Q: What is the target, and where is the site?

A: It is a phosphoribosyltransferase from the Terrabacteria group. The site spans helices, strands and neighbouring loops. Every structure and binding effect described here is computed, not measured in a laboratory.

Q: The target sequence is: MRPVEAESWRYSVAVPATEKDHVSWEDLAAMVADLAEQVRGEYDVLLVITRGGLVPGGMLAYQLGIRNILVAAVEYYDEHGRPGPSPTFLQFPADPLLRGQRVLIVDEVWDSGTTIHAVTERVRQAGGLPTTAVLHYKPAHSSVPGEPDHHVVATDRWVVYPFKNGA

The starting minibinder, 72 residues long, is: SDELWKRIAELLQKLDDDQLPRVGLAALNALMAKALGDERPLSEIYDEYKDEPETDASRMMRKLLEDFDEEQ

The two are predicted to dock like this:
Amino acid sequence: MRPVEAESWRYSVAVPATEKDHVSWEDLAAMVADLAEQVRGEYDVLLVITRGGLVPGGMLAYQLGIRNILVAAVEYYDEHGRPGPSPTFLQFPADPLLRGQRVLIVDEVWDSGTTIHAVTERVRQAGGLPTTAVLHYKPAHSSVPGEPDHHVVATDRWVVYPFKNGA
Amino acid sequence: SDELWKRIAELLQKLDDDQLPRVGLAALNALMAKALGDERPLSEIYDEYKDEPETDASRMMRKLLEDFDEEQ
């Protein structure tokens, strides 16, 4: 059980799914369809952030007809190899695969935003043109500059996805 | 279909973090090729994208895709 954090009592303007702390498969499909409508335009690459981005990213790539799906996996360590503040890319595409490409970066949620921020910056460093898309955005929890280019629901509640363990 | 995504999600939950991106990526690429007009069974397309050498995780994913192919 996580400690009683100072949960933000301020919700975003959109009515969050406060009555739904569980996303059903039907909800997920509708959210992905919504995101597909939002991310108009052409993309060369869909870059999935694992683990949470695999299923929604695959569903989104399928709806958008994007053939080139790549993955980014980030873990955080300190100088001693323990959990900490420093990102390490366990997997990330080689720069030539991203250079000059329109890259749609997909994850399920922007909570702190640190992972998607690190991935976005790394895509830019490779010479790619990043756009970010998530299912849920938690502005009150965000600890990095900016916001996702696209999101379906803004909330500050705990979200349980059908493609993850419910705990 | 929702059923395939549910099966894939269940398998992905069982994979170790070092195997998940590779096996998941191969499955996603196979699904995308199929959706865009590749007429081969998903498991055959998957074999083109999977890593060498083949792992137990990769075999489990191929079996899942084979089962789905047989249901079609």
């Amino acid at each position: 059980m996580r400690p009683v954090e100072a949960e933000s009592w301020r919700y975003s303007v959109a009515v969050p799914a406060t009555e739904k702390d569980h996303v059903s498969w039907e909800d997920l499909a509708a959210m992905v369809a919504d995101l597909a409508e939002q991310v108009r335009g052409e993309y060369d690459v869909l870059l999935v952030i694992t683990r949470g981005g695999l299923v929604p990213g695959g569903m989104l790539a399928y709806q958008l007809g994007i053939r080139n799906i790549l993955v980014a996996a980030v873990e955080y360590y300190d100088e001693h190899g323990r959990p900490g503040p420093s990102p390490t890319f366990l997997q990330f595409p080689a720069d030539p695969l991203l250079r000059g490409q329109r890259v749609l970066i997909v994850d399920e949620v922007w909570d702190s935003g640190t992972t998607i921020h690190a991935v976005t910056e790394r895509v830019r460093q490779a010479g790619g043109l990043p756009t970010t898309a998530v299912l849920h955005y938690k502005p009150a929890h965000s600890s990095v500059p900016g916001e996702p280019d696209h999101h379906v629901v803004a909330t500050d509640r705990w979200v349980v996805y059908p493609f993850k363990n419910g705990a | 279909s929702d059923e395939l995504w549910k099966r894939i999600a269940e398998l992905l939950q069982k994979l170790d973090d070092d195997q998940l991106p590779r096996v998941g990526l191969a499955a996603l690429n196979a699904l995308m090729a199929k959706a865009l007009g590749d007429e081969r069974p998903l498991s055959e397309i998957y074999d083109e994208y999977k890593d060498e050498p083949e792992t137990d995780a990769s075999r489990m994913m191929r079996k899942l895709l084979e089962d789905f192919d047989e249901e079609q």

Each design makes swaps in the binder and is compared with the parent, the best design so far. How would you categorise p.Gly24Phe with p.Leu28Phe: affinity-enhancing, affinity-reducing or neutral?

A: Strongly affinity-enhancing, by prediction. The start has no reliable pose, but now helix 2 settles against the target. Binder Phe24 rests on target Leu54, Gly58 and Ile69, and binder Phe28 on target Gly58, Ala61, Tyr62, Arg67 and Ile69. The rings probably fill space over the target's glycine, though their separate contributions are unknown. Both carry forward.

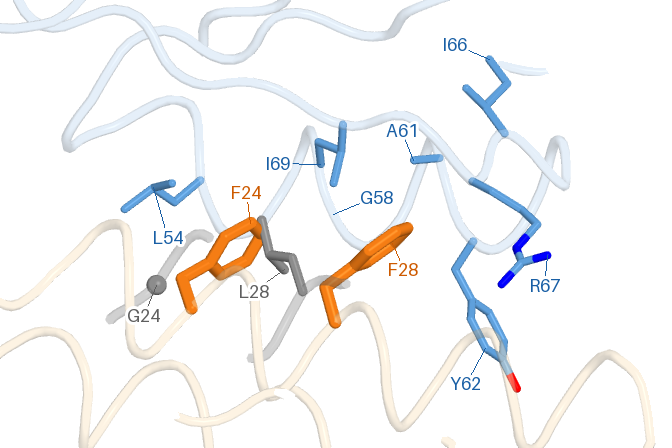
Swaps p.Gly24Phe and p.Leu28Phe, old side chains gray and new orange, with target Leu54, Gly58, Ala61, Tyr62, Ile66, Arg67 and Ile69 in blue. Only one of the repeated predictions is pictured each time, with dashes for its possible hydrogen bonds; the description keeps to bonds found in a majority of the models.

Q: How does p.Trp5Ile bind compared with this parent?

A: Far more weakly, the prediction says. In helix 1, binder Trp5 lies against target Trp25, Gly58 and Met59. With isoleucine the pose becomes uncertain, perhaps because a short, branched side chain cannot span that patch.

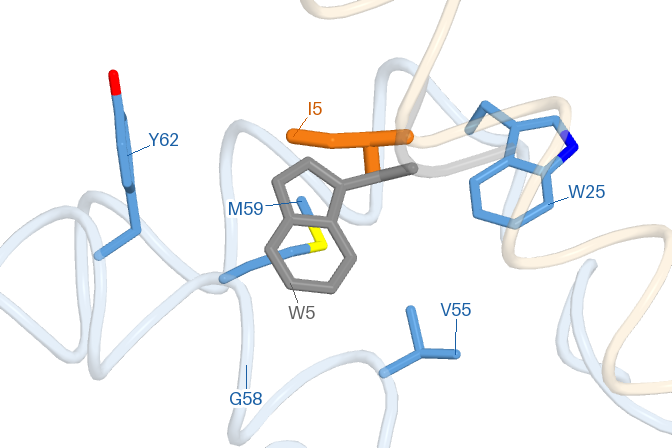
The p.Trp5Ile swap beside target Trp25, Val55, Gly58, Met59 and Tyr62.

Q: Is p.Leu20Asp with p.Leu25Asn going to bind worse?

A: Yes, much worse as modelled. In helix 2, binder Leu20 touches target Arg51 and Leu54, and binder Leu25 covers target Ile69 and Val71. The aspartate finds no lasting partner, the asparagine only grazes target Val71 and Gln91, and the binder shifts. Polar groups seem ill suited to this largely greasy surface, but neither swap can be blamed alone.

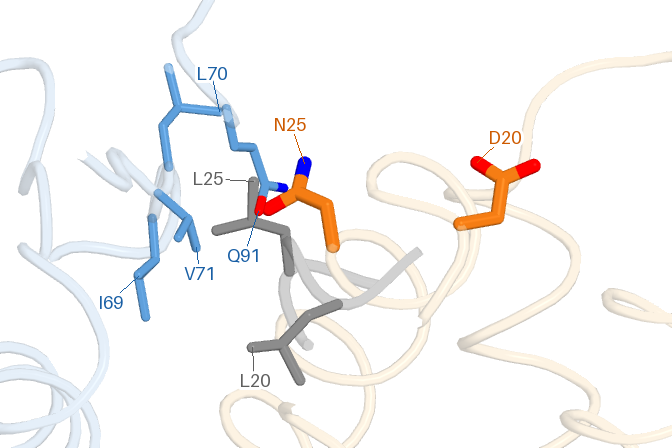
Swaps p.Leu20Asp and p.Leu25Asn, the old binder overlaid on the new pose, with target Ile69, Leu70, Val71 and Gln91.

Q: I need a binder at least as good as the parent. Does p.Ala9Val with p.Leu31Phe clear that bar?

A: No, it is predicted to fall far short. Binder Ala9 in helix 1 nestles against target Trp25 and Phe163, while binder Leu31 in helix 2 meets target Tyr62. Enlarging both leaves no dependable pose, possibly through crowding at either position.

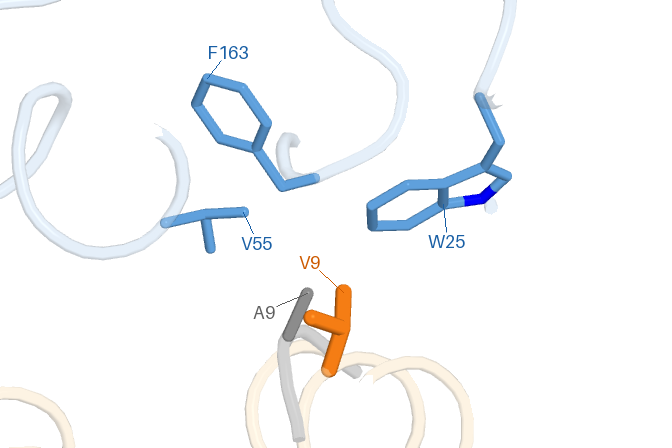
The p.Ala9Val swap with target Trp25, Val55 and Phe163.

Q: Imagine changing the parent only by p.Leu36Glu. How would affinity compare?

A: Predicted affinity is higher. Binder Leu36 in helix 2 leans on target Arg67. Glutamate keeps that contact and adds a salt bridge, the likely source of the gain. This becomes the parent.

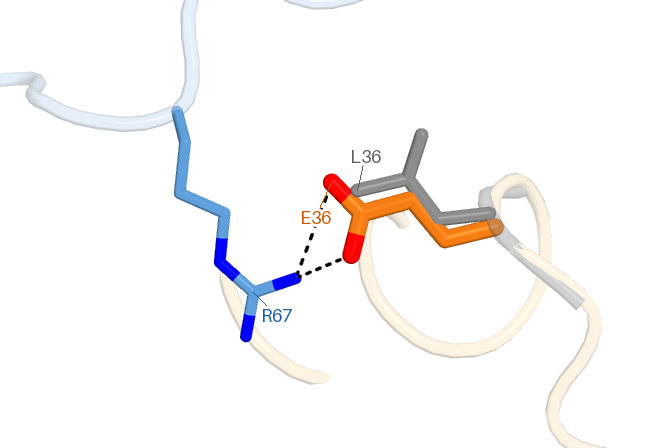
The p.Leu36Glu swap beside target Arg67.

Q: Is p.Asp17Trp likely to strengthen binding?

A: No, it is expected to weaken it greatly. Binder Asp17, in a loop, forms a salt bridge with target Arg51, despite the like charge of target Glu75 nearby. Tryptophan instead touches target Leu90, and binder Leu12 loses its backbone hydrogen bond to that arginine. The new packing apparently cannot replace these polar links.

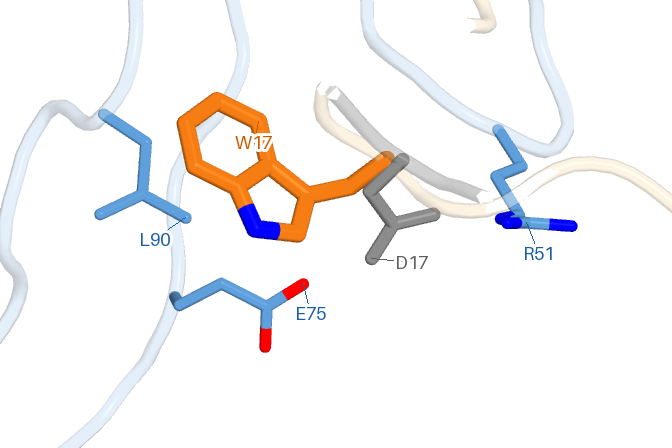
The p.Asp17Trp swap with target Arg51, Glu75 and Leu90.

Q: Does p.Ala9Thr count as enhancing, reducing or neutral?

A: Sharply affinity-reducing, as computed. Threonine retains alanine's contacts with target Trp25 and Phe163 and reaches target Val55, but binder Gln13 stops packing against target Lys164. The spot probably has little room for a branched side chain, so touching more need not mean fitting better.

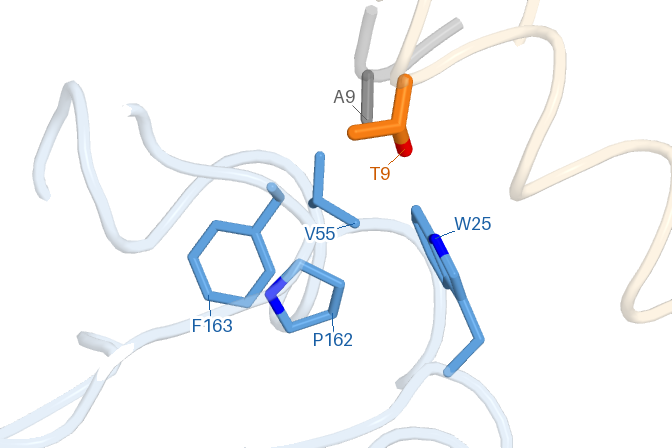
The p.Ala9Thr swap among target Trp25, Val55, Pro162 and Phe163.

Q: Describe how p.Ala9Leu with p.Asp17Pro binds relative to the parent.

A: Modelled binding is far weaker. The binder gives up both the small alanine against target Trp25 and Phe163 and the charge that pairs with target Arg51, and no trustworthy pose emerges. Crowding, the missing charge or proline's constraint on the loop could each contribute.

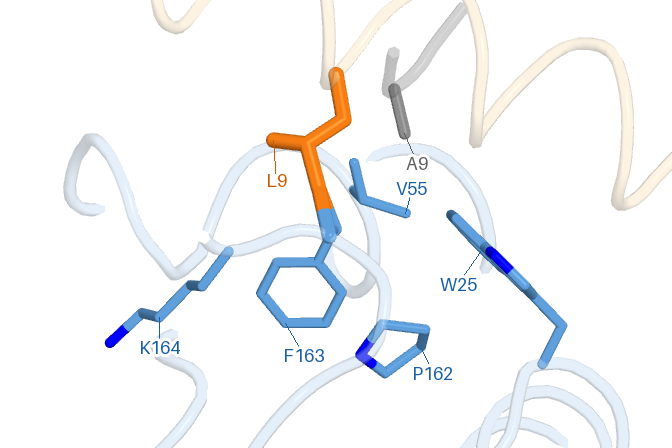
The p.Ala9Leu swap with target Trp25, Val55, Pro162, Phe163 and Lys164.

Q: Will p.Leu20Ala bind worse?

A: No, better, by prediction. Alanine keeps leucine's contact with target Arg51 but lets go of target Leu54. Binder Asp16 gains a backbone hydrogen bond to that arginine, binder Trp5 reaches target Tyr62, and binder Phe24 trades target Ile69 for Gly58. A smaller side chain may let the surrounding interface settle. This is the new parent.

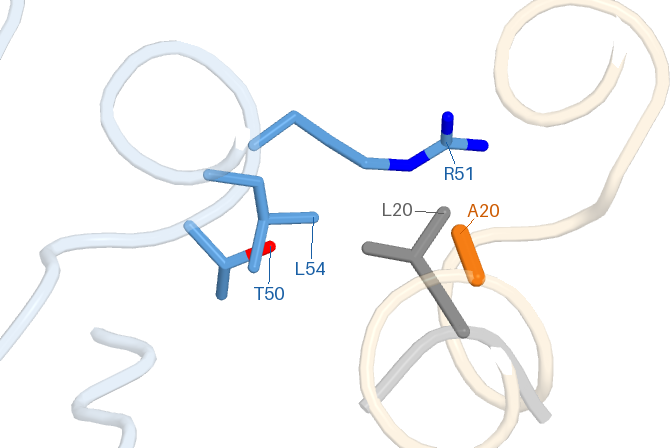
The p.Leu20Ala swap beside target Thr50, Arg51 and Leu54.

Q: Does p.Asp16Ile with p.Phe28Val at least match that parent?

A: No, its computed binding falls far below. In the parent, the loop's Asp16 makes its backbone bond to target Arg51, and binder Phe28 covers target Gly58, Ala61, Tyr62 and Ile69. The variant cannot be placed reliably. Valine may be too short, though the loop swap could also matter.

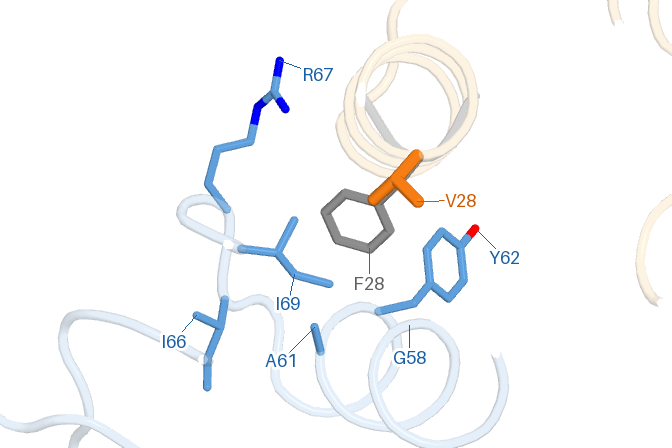
The p.Phe28Val swap, overlaid on the earlier design's pose, with target Gly58, Ala61, Tyr62, Ile66, Arg67 and Ile69.

Q: Suppose the only differences are p.Leu25Phe and p.Met32Thr. What happens to affinity?

A: It is predicted to be much lower. Phenylalanine keeps leucine's partners, target Ile69 and Val71. Binder Met32 in helix 2 spans target Tyr62, Gly65 and Arg67, whereas threonine reaches only the arginine. Binder Asp16 also loses its backbone bond. Lost reach is a plausible cause, but so is the bulkier ring.

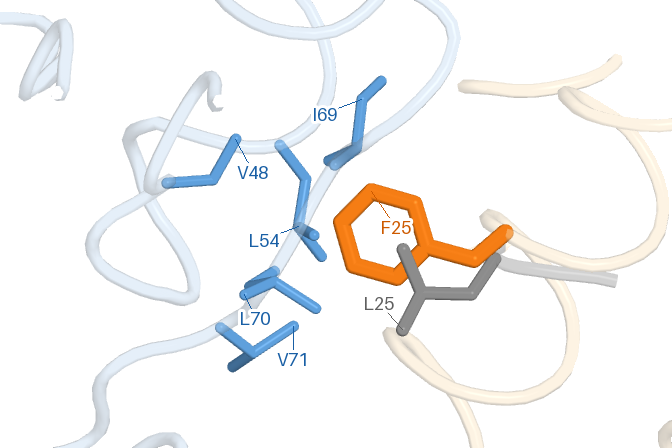
The p.Leu25Phe swap with target Val48, Leu54, Ile69, Leu70 and Val71.

Q: Is p.Asn29Lys likely to tighten binding?

A: No, the prediction is roughly neutral, and the parent stays. Binder Asn29 in helix 2 only brushes target Arg67, and lysine finds no stable partner. Hydrogen bonds from binder Asp16 to target Arg51 and binder Tyr49 to target Arg67 disappear, while binder Phe28 gains contact with the latter arginine. Those bonds may be dispensable.

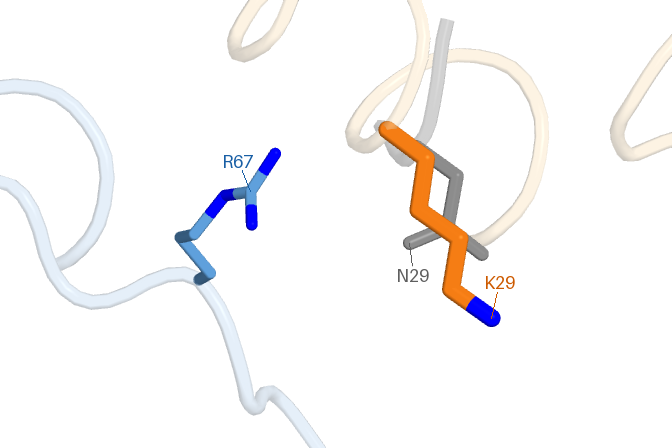
The p.Asn29Lys swap beside target Arg67.

Q: Which category fits p.Phe24Thr: enhancing, reducing or neutral?

A: Strongly affinity-reducing, as modelled. The ring covers target Leu54 and Gly58, while threonine touches only the leucine, and binder Trp5 loses target Tyr62. This single swap suggests that hydrophobic bulk here matters in its own right.

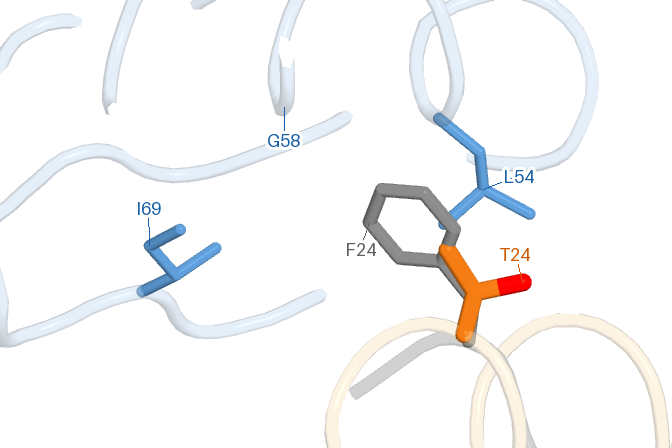
The p.Phe24Thr swap with target Leu54, Gly58 and Ile69.

Q: How does p.Phe28Met with p.Tyr49Phe bind next to the parent?

A: About equally, by prediction, so neither carries forward. Methionine keeps target Gly58 and Ile69 but loses Ala61 and Tyr62, while binder Met32 picks up target Ala61 and Ile66, perhaps compensating. In helix 3, removing the hydroxyl of binder Tyr49 reduces its hydrogen bond with target Arg67 to a glancing contact.

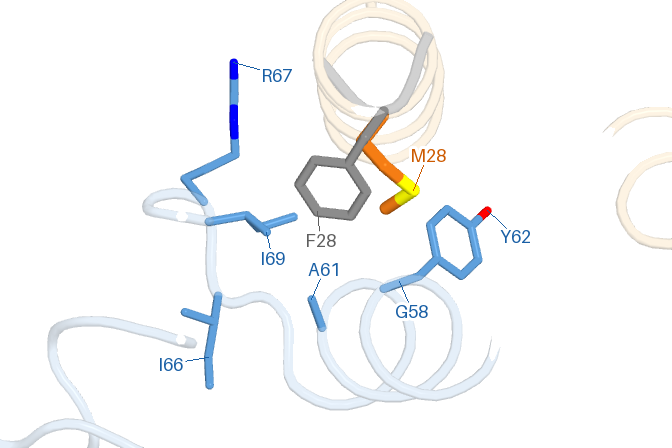
The p.Phe28Met swap among target Gly58, Ala61, Tyr62, Ile66, Arg67 and Ile69.

Q: Is p.Trp5Tyr going to bind worse?

A: Yes, worse as computed. Tryptophan spans target Trp25, Gly58, Met59 and Tyr62. Tyrosine lies against target Val55 and Met59 and hydrogen bonds to their backbones, while binder Leu31 loses target Tyr62. As with isoleucine, the broad double ring seems hard to replace.

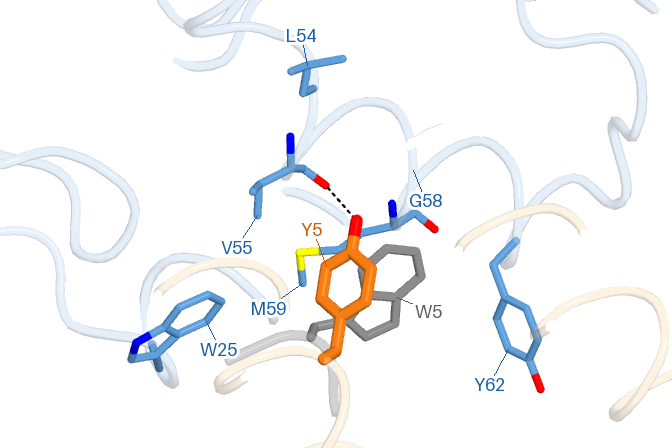
The p.Trp5Tyr swap with target Trp25, Leu54, Val55, Gly58, Met59 and Tyr62.

Q: Does p.Lys6Thr meet the parent's standard?

A: No, predicted binding falls short. Both side chains touch target Trp25 from helix 1. Binder Asp16 loses its backbone bond, but that also happens with the neutral p.Asn29Lys, so the contacts leave this unexplained.

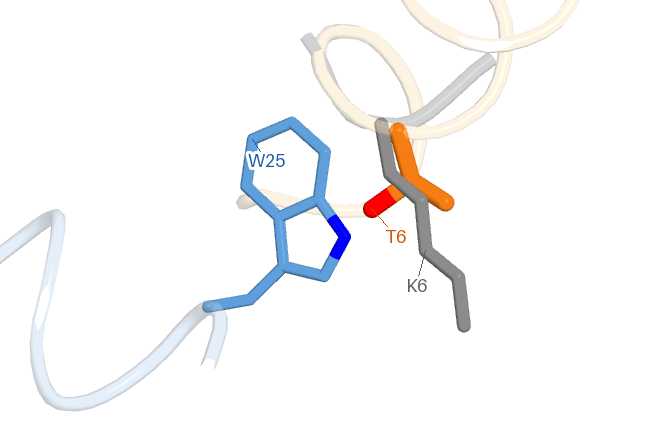
The p.Lys6Thr swap beside target Trp25.

Q: Picture the parent with just p.Gln13Glu. How would affinity compare?

A: Expected affinity is roughly unchanged, and the parent stays. Either residue in helix 1 rests against target Lys164, and the hydrogen bond moves from the backbone of target Phe163 to that of Asn165, apparently an even trade.

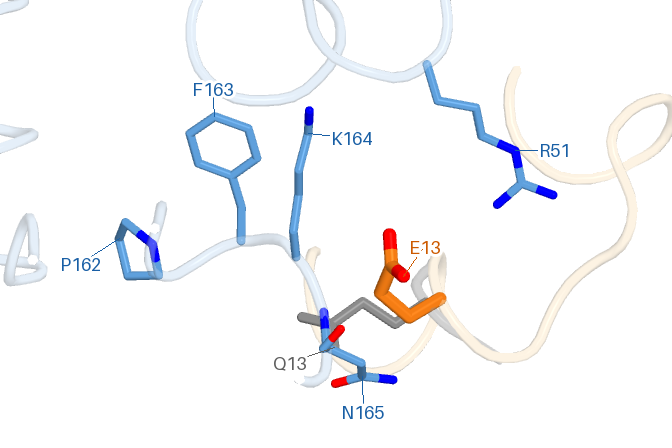
The p.Gln13Glu swap with target Arg51, Pro162, Phe163, Lys164 and Asn165.

Q: Which design is best overall?

A: The one carrying p.Leu20Ala, p.Gly24Phe, p.Leu28Phe and p.Leu36Glu. It has a confidently modelled interface and is predicted to bind far better than the start.

Its sequence is: SDELWKRIAELLQKLDDDQAPRVFLAAFNALMAKAEGDERPLSEIYDEYKDEPETDASRMMRKLLEDFDEEQ

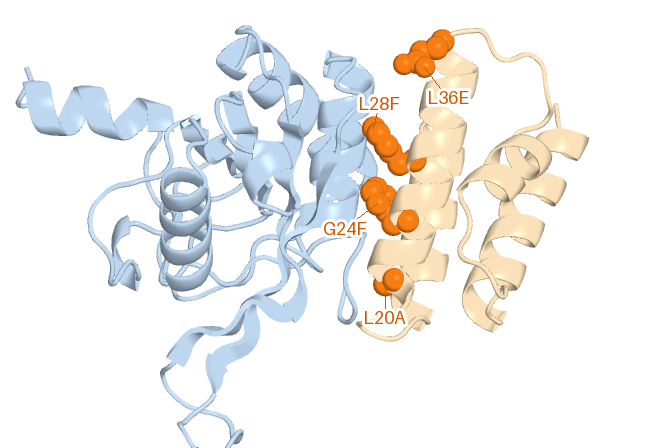
The whole final complex, target pale blue and binder pale orange, with side chains that differ from the start as orange spheres.

Q: What does this target want from a binder?

A: The predictions favor large hydrophobic side chains around target Gly58: binder Trp5, Phe24 and Phe28, with methionine tolerated at 28 alongside p.Tyr49Phe. Binder Leu25 and Met32 extend that surface, though neither is varied alone. Acidic residues are favored opposite the arginines, binder Asp17 for target Arg51 and binder Glu36 for target Arg67. Binder positions 9 and 20 do best as alanine, and 6 prefers lysine to threonine, while 13 and 29 show some freedom. The predictions argue against enlarging binder Ala9, shrinking the rings at 5 and 24, or giving up either salt bridge.